Researcher: Our target is a DUF2258 domain-containing protein: MPVQRFSLSLTCKGAIFKAKRWFYATFYSRASDNVKELNKKAWAEFSRKIIEQVNSRGAADKPARLAIEYEVGPNQEFKPISAHVEVFEMKSIDSFKVPAPGVEPEEKAKLTAELEALIRKAKESGLSLEELLKQLRTS

The starting minibinder is: GPLTPEEEARENARGLRIATRAANIMAANEKFRGLARSLRSIMSRPEPYVTAEIFLRTLAREAGLQ

Folding the sequences together gives this model.
Amino acid sequence: MPVQRFSLSLTCKGAIFKAKRWFYATFYSRASDNVKELNKKAWAEFSRKIIEQVNSRGAADKPARLAIEYEVGPNQEFKPISAHVEVFEMKSIDSFKVPAPGVEPEEKAKLTAELEALIRKAKESGLSLEELLKQLRTS
Amino acid sequence: GPLTPEEEARENARGLRIATRAANIMAANEKFRGLARSLRSIMSRPEPYVTAEIFLRTLAREAGLQ
């Protein structure tokens, strides 16, 4: 029994759209004129039911993976059997920036400049930087 | 070469310890108390951070010790 599997989509709507494209490419563009309309009607009824179930579950905008079980009739008829809809939650587990080669991160440069200005201000206010450095290094 | 995440964490922790000691030394004199608070604020940032090496090198340079 044939099963068409589709890759993960960011939304159930996107998953159904992938399946629609597959359906038209497989069962509409290659079918005789008489069978084209039968197949289009079978798809419309099947996909409407999938959409109703997805909406009733509140899953329309959630990531999903779809698989369609079907049969093929002797005249290339599309005979849907079932749809398996796997619905996911998406959670960010990491976030980071990668600077381009030779680009210094502006935020780090600003932080370093703030430190330099602070140290210079302390020196101007009478703090002995040499004495401070000695104390930090003898520990 | 670039540090691994573990090496970065160790350098950040070392920098924070040194900055805290520097701020405590500075805060012993009332005229430097505000600057000590500013130093703690700068050095306590988790991203971006300033390593102990950068902090100590900046001190030496501003002191004229290179």

How does it sit?

Modeller: Its three helices meet the target's helical C-terminal region. Residues numbered above 100 here are the target's; the rest are the binder's. Helix 1 lies against Leu132 and Leu136, helix 2 follows Leu111 to Ala122, and helix 3 covers Leu115, Ile119 and Leu129, with salt bridges alongside. All structures and outcomes are computed predictions, unconfirmed by experiment.

Researcher: The first step makes Lys31→Met in a loop, with Thr51→Ile and Thr58→Leu in helix 3. Lys31 grazes Ser125, Thr51 has no steady partner, and Thr58 meets Glu116 and Ile119. Would you expect these edits to help engagement?

Modeller: Yes, they should help, and this becomes the running best. Met31 rests on Ser125, Ile51 on Leu111, and Leu58 on Thr112, Leu115 and Glu116. Added nonpolar surface probably contributes, though no edit is isolated.

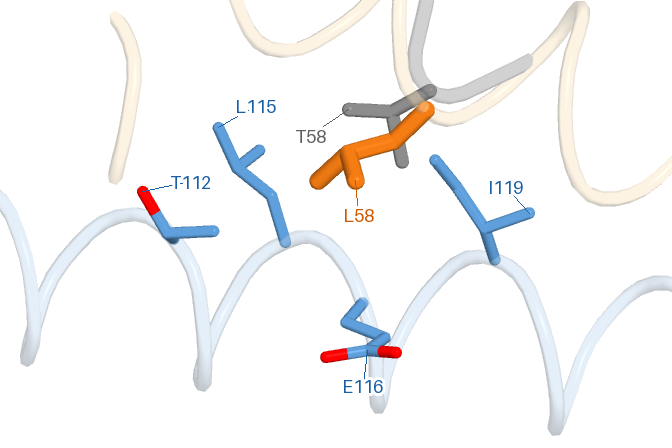
Thr58→Leu beside Thr112, Leu115, Glu116 and Ile119, with the old side chain gray, the new orange and target residues blue. In every panel, a dashed line is a polar contact in that particular model; some don't hold up in repeat predictions, and the text doesn't count them.

Researcher: Arg45, in helix 2, forms a salt bridge with Glu114, and Leu58 sits as just described. Say whether Arg45→Lys with Leu58→Met raises binding.

Modeller: It doesn't; predicted binding drops sharply. No reliable pose emerges, so contacts cannot explain why such conservative edits cost so much.

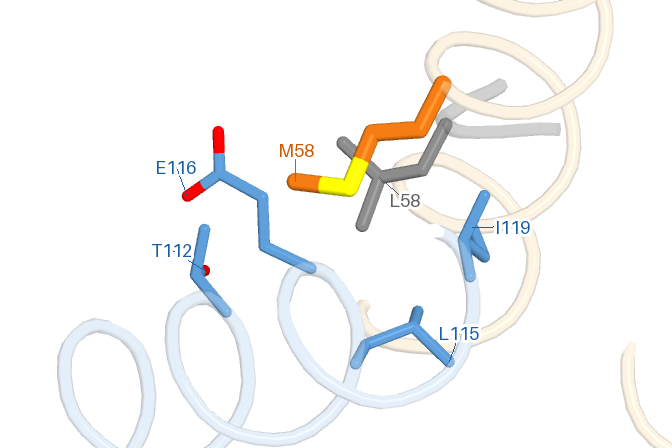
Leu58→Met beside Thr112, Leu115, Glu116 and Ile119.

Researcher: Ser38 grazes Leu118, Arg61 pairs with Glu116, Ala63 meets Leu129, and Leu65 meets Glu130. Would adopting Ser38→Ala, Arg61→Ala, Ala63→Leu and Leu65→Lys improve on the running best?

Modeller: No, a large predicted setback. Leu63 additionally reaches Glu130 and Leu133, but Ala61 and Lys65 disengage. Those losses, including the salt bridge, may outweigh the added packing.

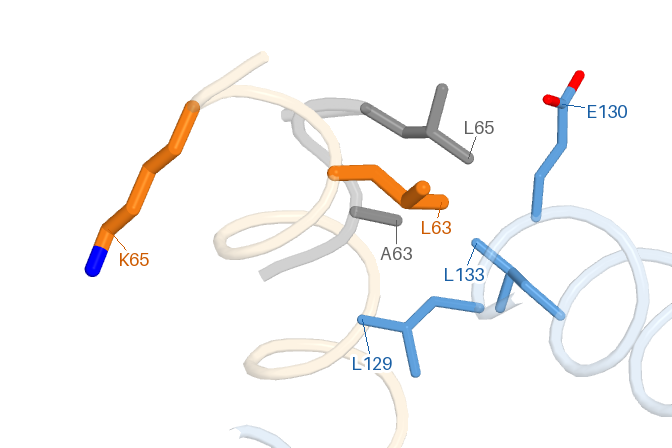
Ala63→Leu and Leu65→Lys near Leu129, Glu130 and Leu133.

Researcher: Loop residue Phe32 covers Ser125, Gly126 and Leu127, while Ala63 touches Leu129. Up, down or flat: how do Phe32→Met and Ala63→Tyr affect binding?

Modeller: Far down in the prediction, with no dependable placement. The loop may need its ring, or tyrosine may crowd the end of helix 3.

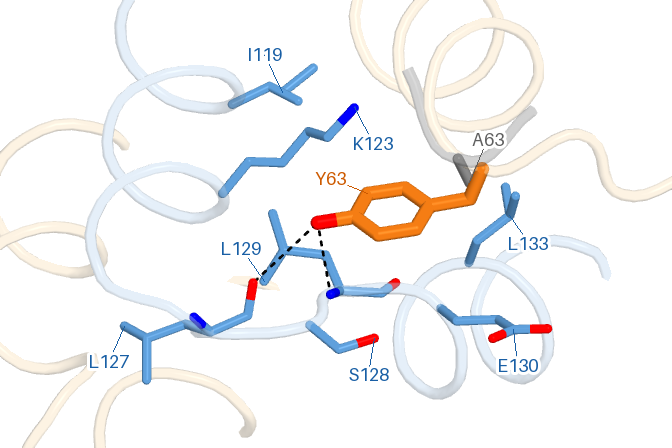
Ala63→Tyr near Lys123, Leu129, Glu130 and Leu133.

Researcher: Next come Phe32→His, Leu59→Asn and Arg61→Asn. Leu59 nestles among Ile119, Leu129, Leu132 and Leu133; Phe32 covers Leu127, and Arg61 pairs with Glu116. Does the modelled complex tighten or loosen?

Modeller: It loosens greatly, leaving the pose uncertain. A polar amide among those hydrophobic side chains is a plausible cause, since burying it sacrifices hydrogen bonds to water.

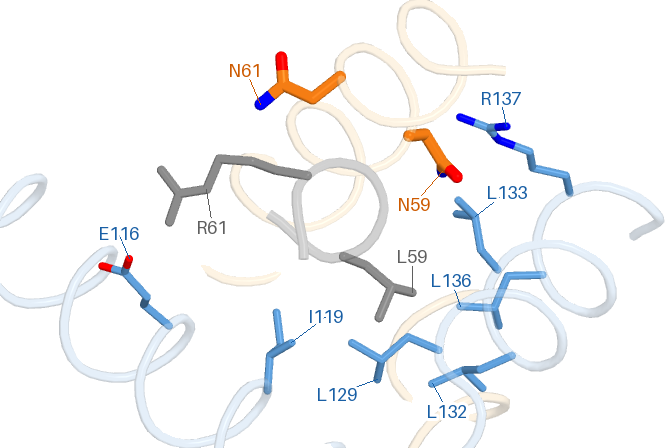
Leu59→Asn and Arg61→Asn laid onto the earlier pose, near Glu116, Ile119, Leu129 and Leu133.

Researcher: Met26 in helix 1 now only brushes Leu118, Ala122 and Leu127, and Leu39 in helix 2 brushes Leu115 and Leu118. Do Met26→Phe and Leu39→Lys make a better binder?

Modeller: No, a far worse one is predicted, without a trustworthy pose. Lysine would bring charge beside target leucines, which may be responsible, but this step cannot separate the edits.

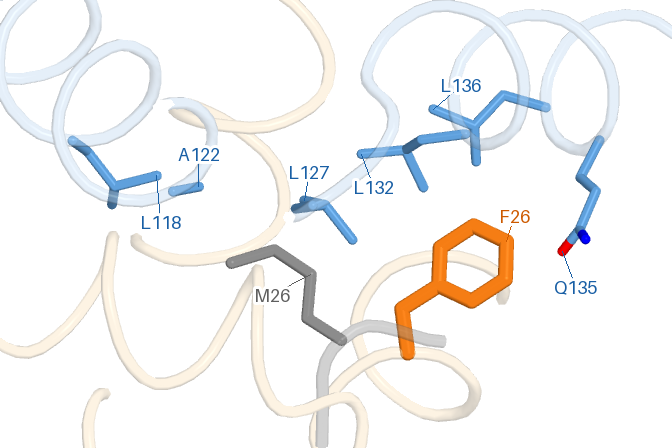
Met26→Phe laid onto the earlier pose, near Leu118, Ala122, Leu127 and Leu132.

Researcher: Met31 touches Ser125, Arg45 pairs with Glu114, and Ile54 in helix 3 spans Lys108, Thr112 and Leu115. Would you expect Met31→Ala, Arg45→Lys and Ile54→Thr to help engagement?

Modeller: No, they should hinder it. Lys45 preserves the salt bridge, but Ala31 loses contact and Thr54 retains only Leu115. Reduced packing seems the likelier cost.

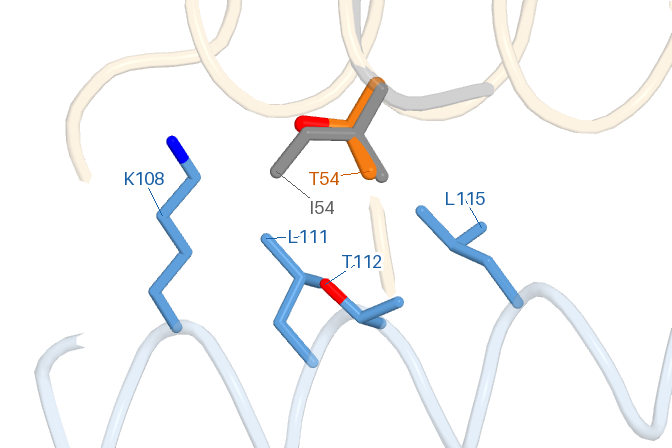
Ile54→Thr beside Lys108, Leu111, Thr112 and Leu115.

Researcher: Ile25 meets Leu132 and Gln135, Leu35 meets Lys121 and Ala122, Leu58 covers Leu115, and Glu62 engages Ile119, Arg120 and Lys123. Say whether Ile25→Gln, Leu35→Ile, Leu58→Gln and Glu62→Trp raise binding.

Modeller: They don't; computed binding falls steeply, and the binder finds no clear seat. Replacing hydrophobic contacts with glutamine in both helices 1 and 3 could explain this, as could tryptophan's bulk.

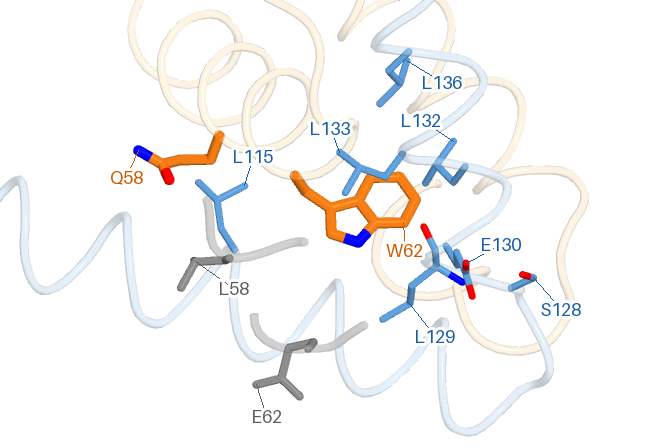
Glu62→Trp and Leu58→Gln laid onto the earlier pose, with Leu115, Leu129 and Leu133.

Researcher: Along helix 3, Ile51 touches Leu111, Ile54 and Leu58 share Thr112 and Leu115, and Arg61 pairs with Glu116. Would switching to Ile51→Phe, Ile54→Val, Leu58→Phe and Arg61→Asp improve our hit?

Modeller: No, a major setback is expected. Phe58 lies against Glu116, Ile119 and Arg120, but Phe51 and Asp61 lack steady partners, and Val54 only skims Thr112. Lost packing probably hurts, and Glu116 may repel the aspartate.

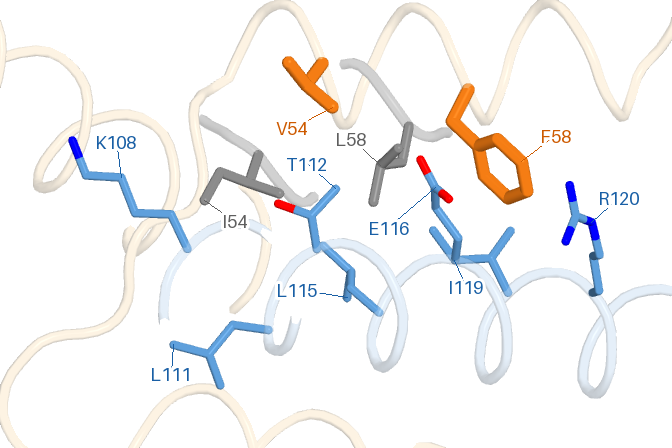
Leu58→Phe and Ile54→Val near Thr112, Leu115, Glu116, Ile119 and Arg120.

Researcher: Loop residue Pro46 has no steady contact, and Ile51 touches Leu111. Up, down or flat: how do Pro46→Tyr and the reversion Ile51→Thr affect binding?

Modeller: Up, by prediction, and both edits enter the running best. Tyr46 rests against Glu107 and Leu111 and hydrogen-bonds to Glu114, while Thr51 meets Leu115. Tyrosine plausibly suits this mixed patch, offering a ring to leucine and a hydroxyl to glutamate.

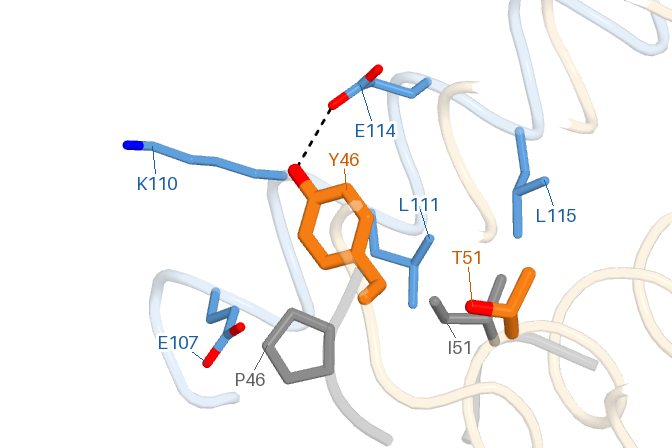
Pro46→Tyr and Ile51→Thr near Glu107, Leu111, Glu114 and Leu115, with the old binder laid onto the new pose.

Researcher: Ile18 grazes Leu136, Leu35 meets Lys121 and Ala122, and Ile42 meets Glu114 and Leu115. Do Ile18→Phe, Leu35→Arg and Ile42→Ala tighten or loosen the modelled complex?

Modeller: They loosen it severely, and no credible arrangement remains. Arginine beside Lys121 risks repulsion, while alanine probably strips packing from helix 2.

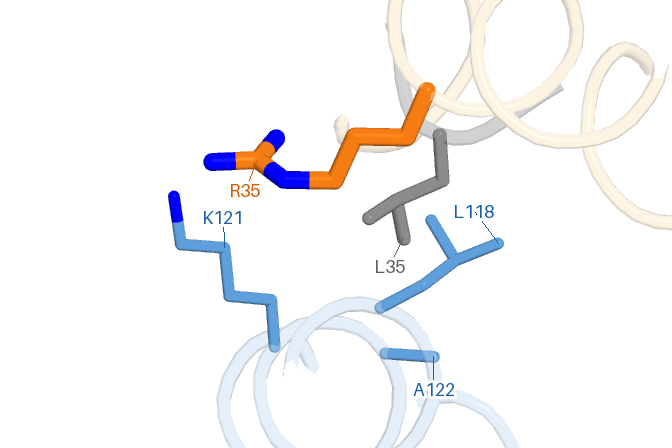
Leu35→Arg beside Leu118, Lys121 and Ala122.

Researcher: Consider Phe32→Ala, Ile42→Leu, Ala60→Lys and Arg61→Lys. Phe32 covers Ser125 through Leu127, Ile42 meets Glu114 and Leu115, Ala60 skims Leu133 and Arg137, and Arg61 pairs with Glu116. Is this a better binder?

Modeller: No, it is predicted to be much worse. Leu42 adds Leu111 and Lys60 reaches Leu133, but Ala32 scarcely reaches Leu127, and Lys61 loses the salt bridge despite keeping the charge. The missing ring and bridge may dominate.

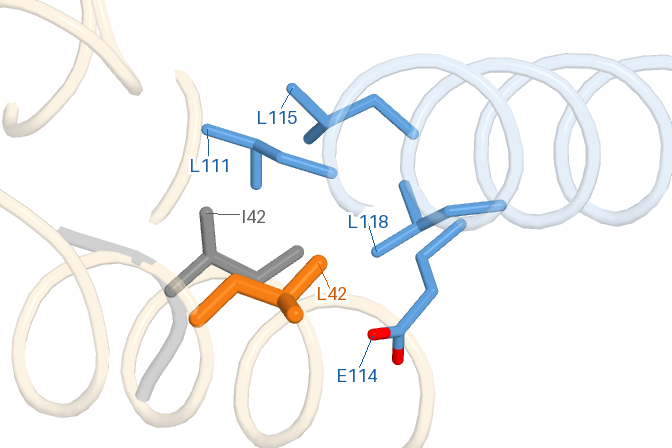
Ile42→Leu near Leu111, Glu114, Leu115 and Leu118, with the old binder laid onto the new pose.

Researcher: Leu35 meets Lys121 and Ala122, Ile54 spans Lys108 to Leu115, Leu59 fills its hydrophobic cluster, and Glu62 touches Ile119 and Lys123. Should Leu35→Ile, Ile54→Val, Leu59→Met and Glu62→Phe help engagement?

Modeller: No, they are expected to hinder it. Ile35 adds Leu118, and Phe62 covers Leu115, Glu116 and Ile119. However, Val54 disengages and Met59 loses Leu129 and Leu132, suggesting that shape matters as well as hydrophobicity.

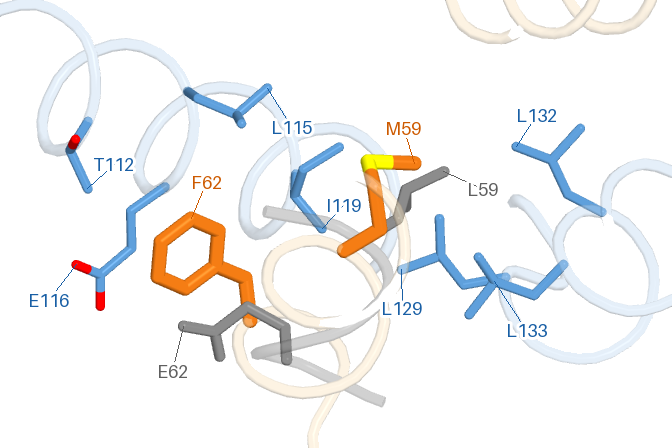
Leu59→Met and Glu62→Phe near Leu115, Ile119, Leu129, Leu132 and Leu133.

Researcher: Phe32 lies over Ser125 through Leu127, and Glu62 meets Ile119, with a backbone hydrogen bond to Lys123. Say whether Phe32→Tyr with Glu62→Asp raises binding.

Modeller: It doesn't; predicted binding is about flat, so the running best stays. Tyr32 keeps packing against Ser125 and Leu127 and hydrogen-bonds to their backbones. Asp62 retains Ile119 but loses Lys123. The edits may each be neutral, or may cancel.

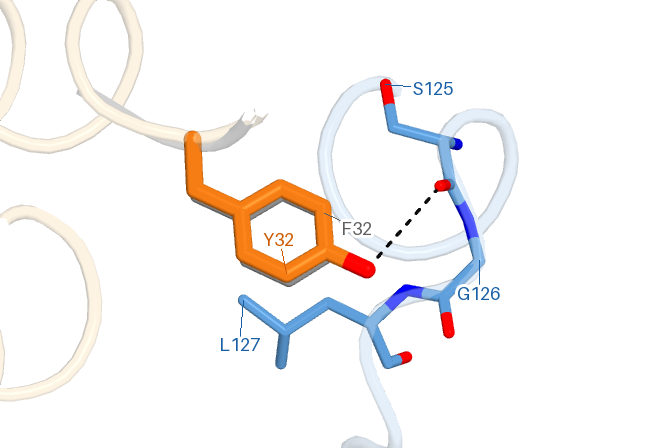
Phe32→Tyr beside Ser125, Gly126 and Leu127.

Researcher: Ser38 grazes Leu118, Ile42 meets Glu114 and Leu115, and Thr51 touches Leu115. Would swapping in Ser38→Tyr, Ile42→Arg and Thr51→Met improve our hit?

Modeller: No, a severe computed setback, with the placement unresolved. Every replacement is larger, so crowding is plausible, and arginine would also put charge near Leu115.

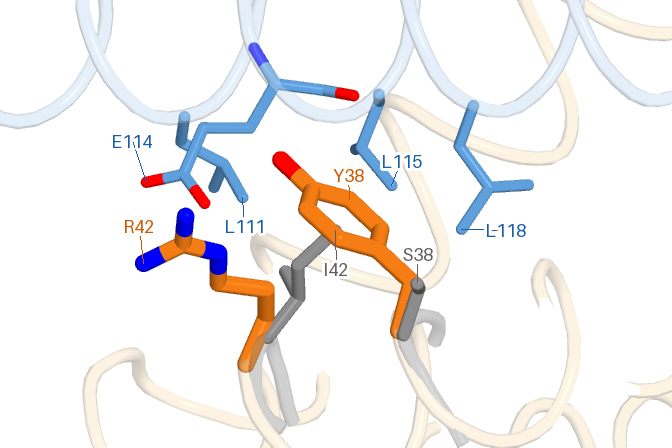
Ile42→Arg and Ser38→Tyr laid onto the earlier pose, near Leu111, Glu114, Leu115 and Leu118.

Researcher: Arg45 pairs with Glu114, and Leu58 now covers Leu115, Glu116 and Ile119. Up, down or flat for binding with Arg45→Asn and Leu58→Phe?

Modeller: Down, by a large predicted margin. Asn45 loses the salt bridge, while Phe58 meets Thr112 and Glu116 but leaves Leu115 and Ile119. Neighbouring Leu59 also loses Ile119. Both lost charge pairing and a poorly fitting ring may contribute.

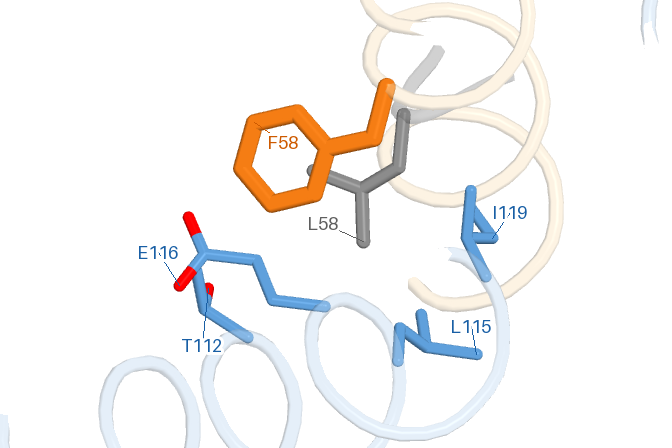
Leu58→Phe beside Thr112, Leu115, Glu116 and Ile119.

Researcher: Take Asn12→Gln, Met26→Phe, Arg33→Ala and Tyr49→Arg. Met26 rests on Leu127; the others have no steady target contact. Does the modelled complex tighten or loosen?

Modeller: It tightens, and these edits join the running best. Phe26 spans Leu118, Leu127 and Leu132, while the other new residues stay off the target. Arg21 gains a hydrogen bond to Ser139, and Phe55 reaches Leu118. The ring probably fills hydrophobic space better, although it is not isolated. That also points to Leu39→Lys as the likelier problem when Phe26 appeared earlier.

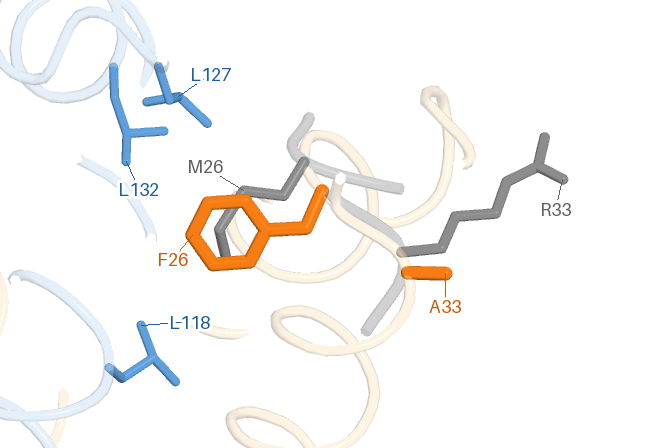
Met26→Phe and Arg33→Ala, shown with Leu118, Leu127 and Leu132.

Researcher: Which design is best overall?

Modeller: That last one, predicted to be far better than the start, with a confidently modelled interface. It carries Asn12→Gln, Met26→Phe, Lys31→Met, Arg33→Ala, Pro46→Tyr, Tyr49→Arg and Thr58→Leu.

Its sequence is: GPLTPEEEAREQARGLRIATRAANIFAANEMFAGLARSLRSIMSRYEPRVTAEIFLRLLAREAGLQ

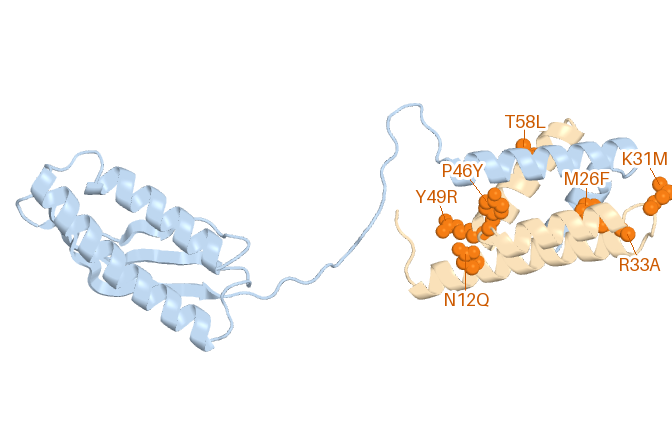
The final complex, with the target pale blue, the binder pale orange and side chains differing from the start as orange spheres.

Researcher: What does this target want from a binder?

Modeller: The predictions favor closely fitted hydrophobic side chains along its leucine-rich face. Ile54, Phe55, Leu58 and Leu59 form the central strip, supported by Leu35, Leu39 and Ile42, while Ile18, Ala22 and Ile25 cover the region around Leu132 and Leu136. Aromatic rings suit positions 26 and 32 near Leu127, and tyrosine suits 46 near Leu111 and Glu114. At the rim, arginines at 45 and 61 pair with Glu114 and Glu116.

They disfavor charge at 35, 39 or 42, polar amides at 25, 58 or 59, a smaller residue at 54, phenylalanine at 58, and losing the ring at 32 or either rim arginine. Because the edits come in groups, each of these preferences remains an inference.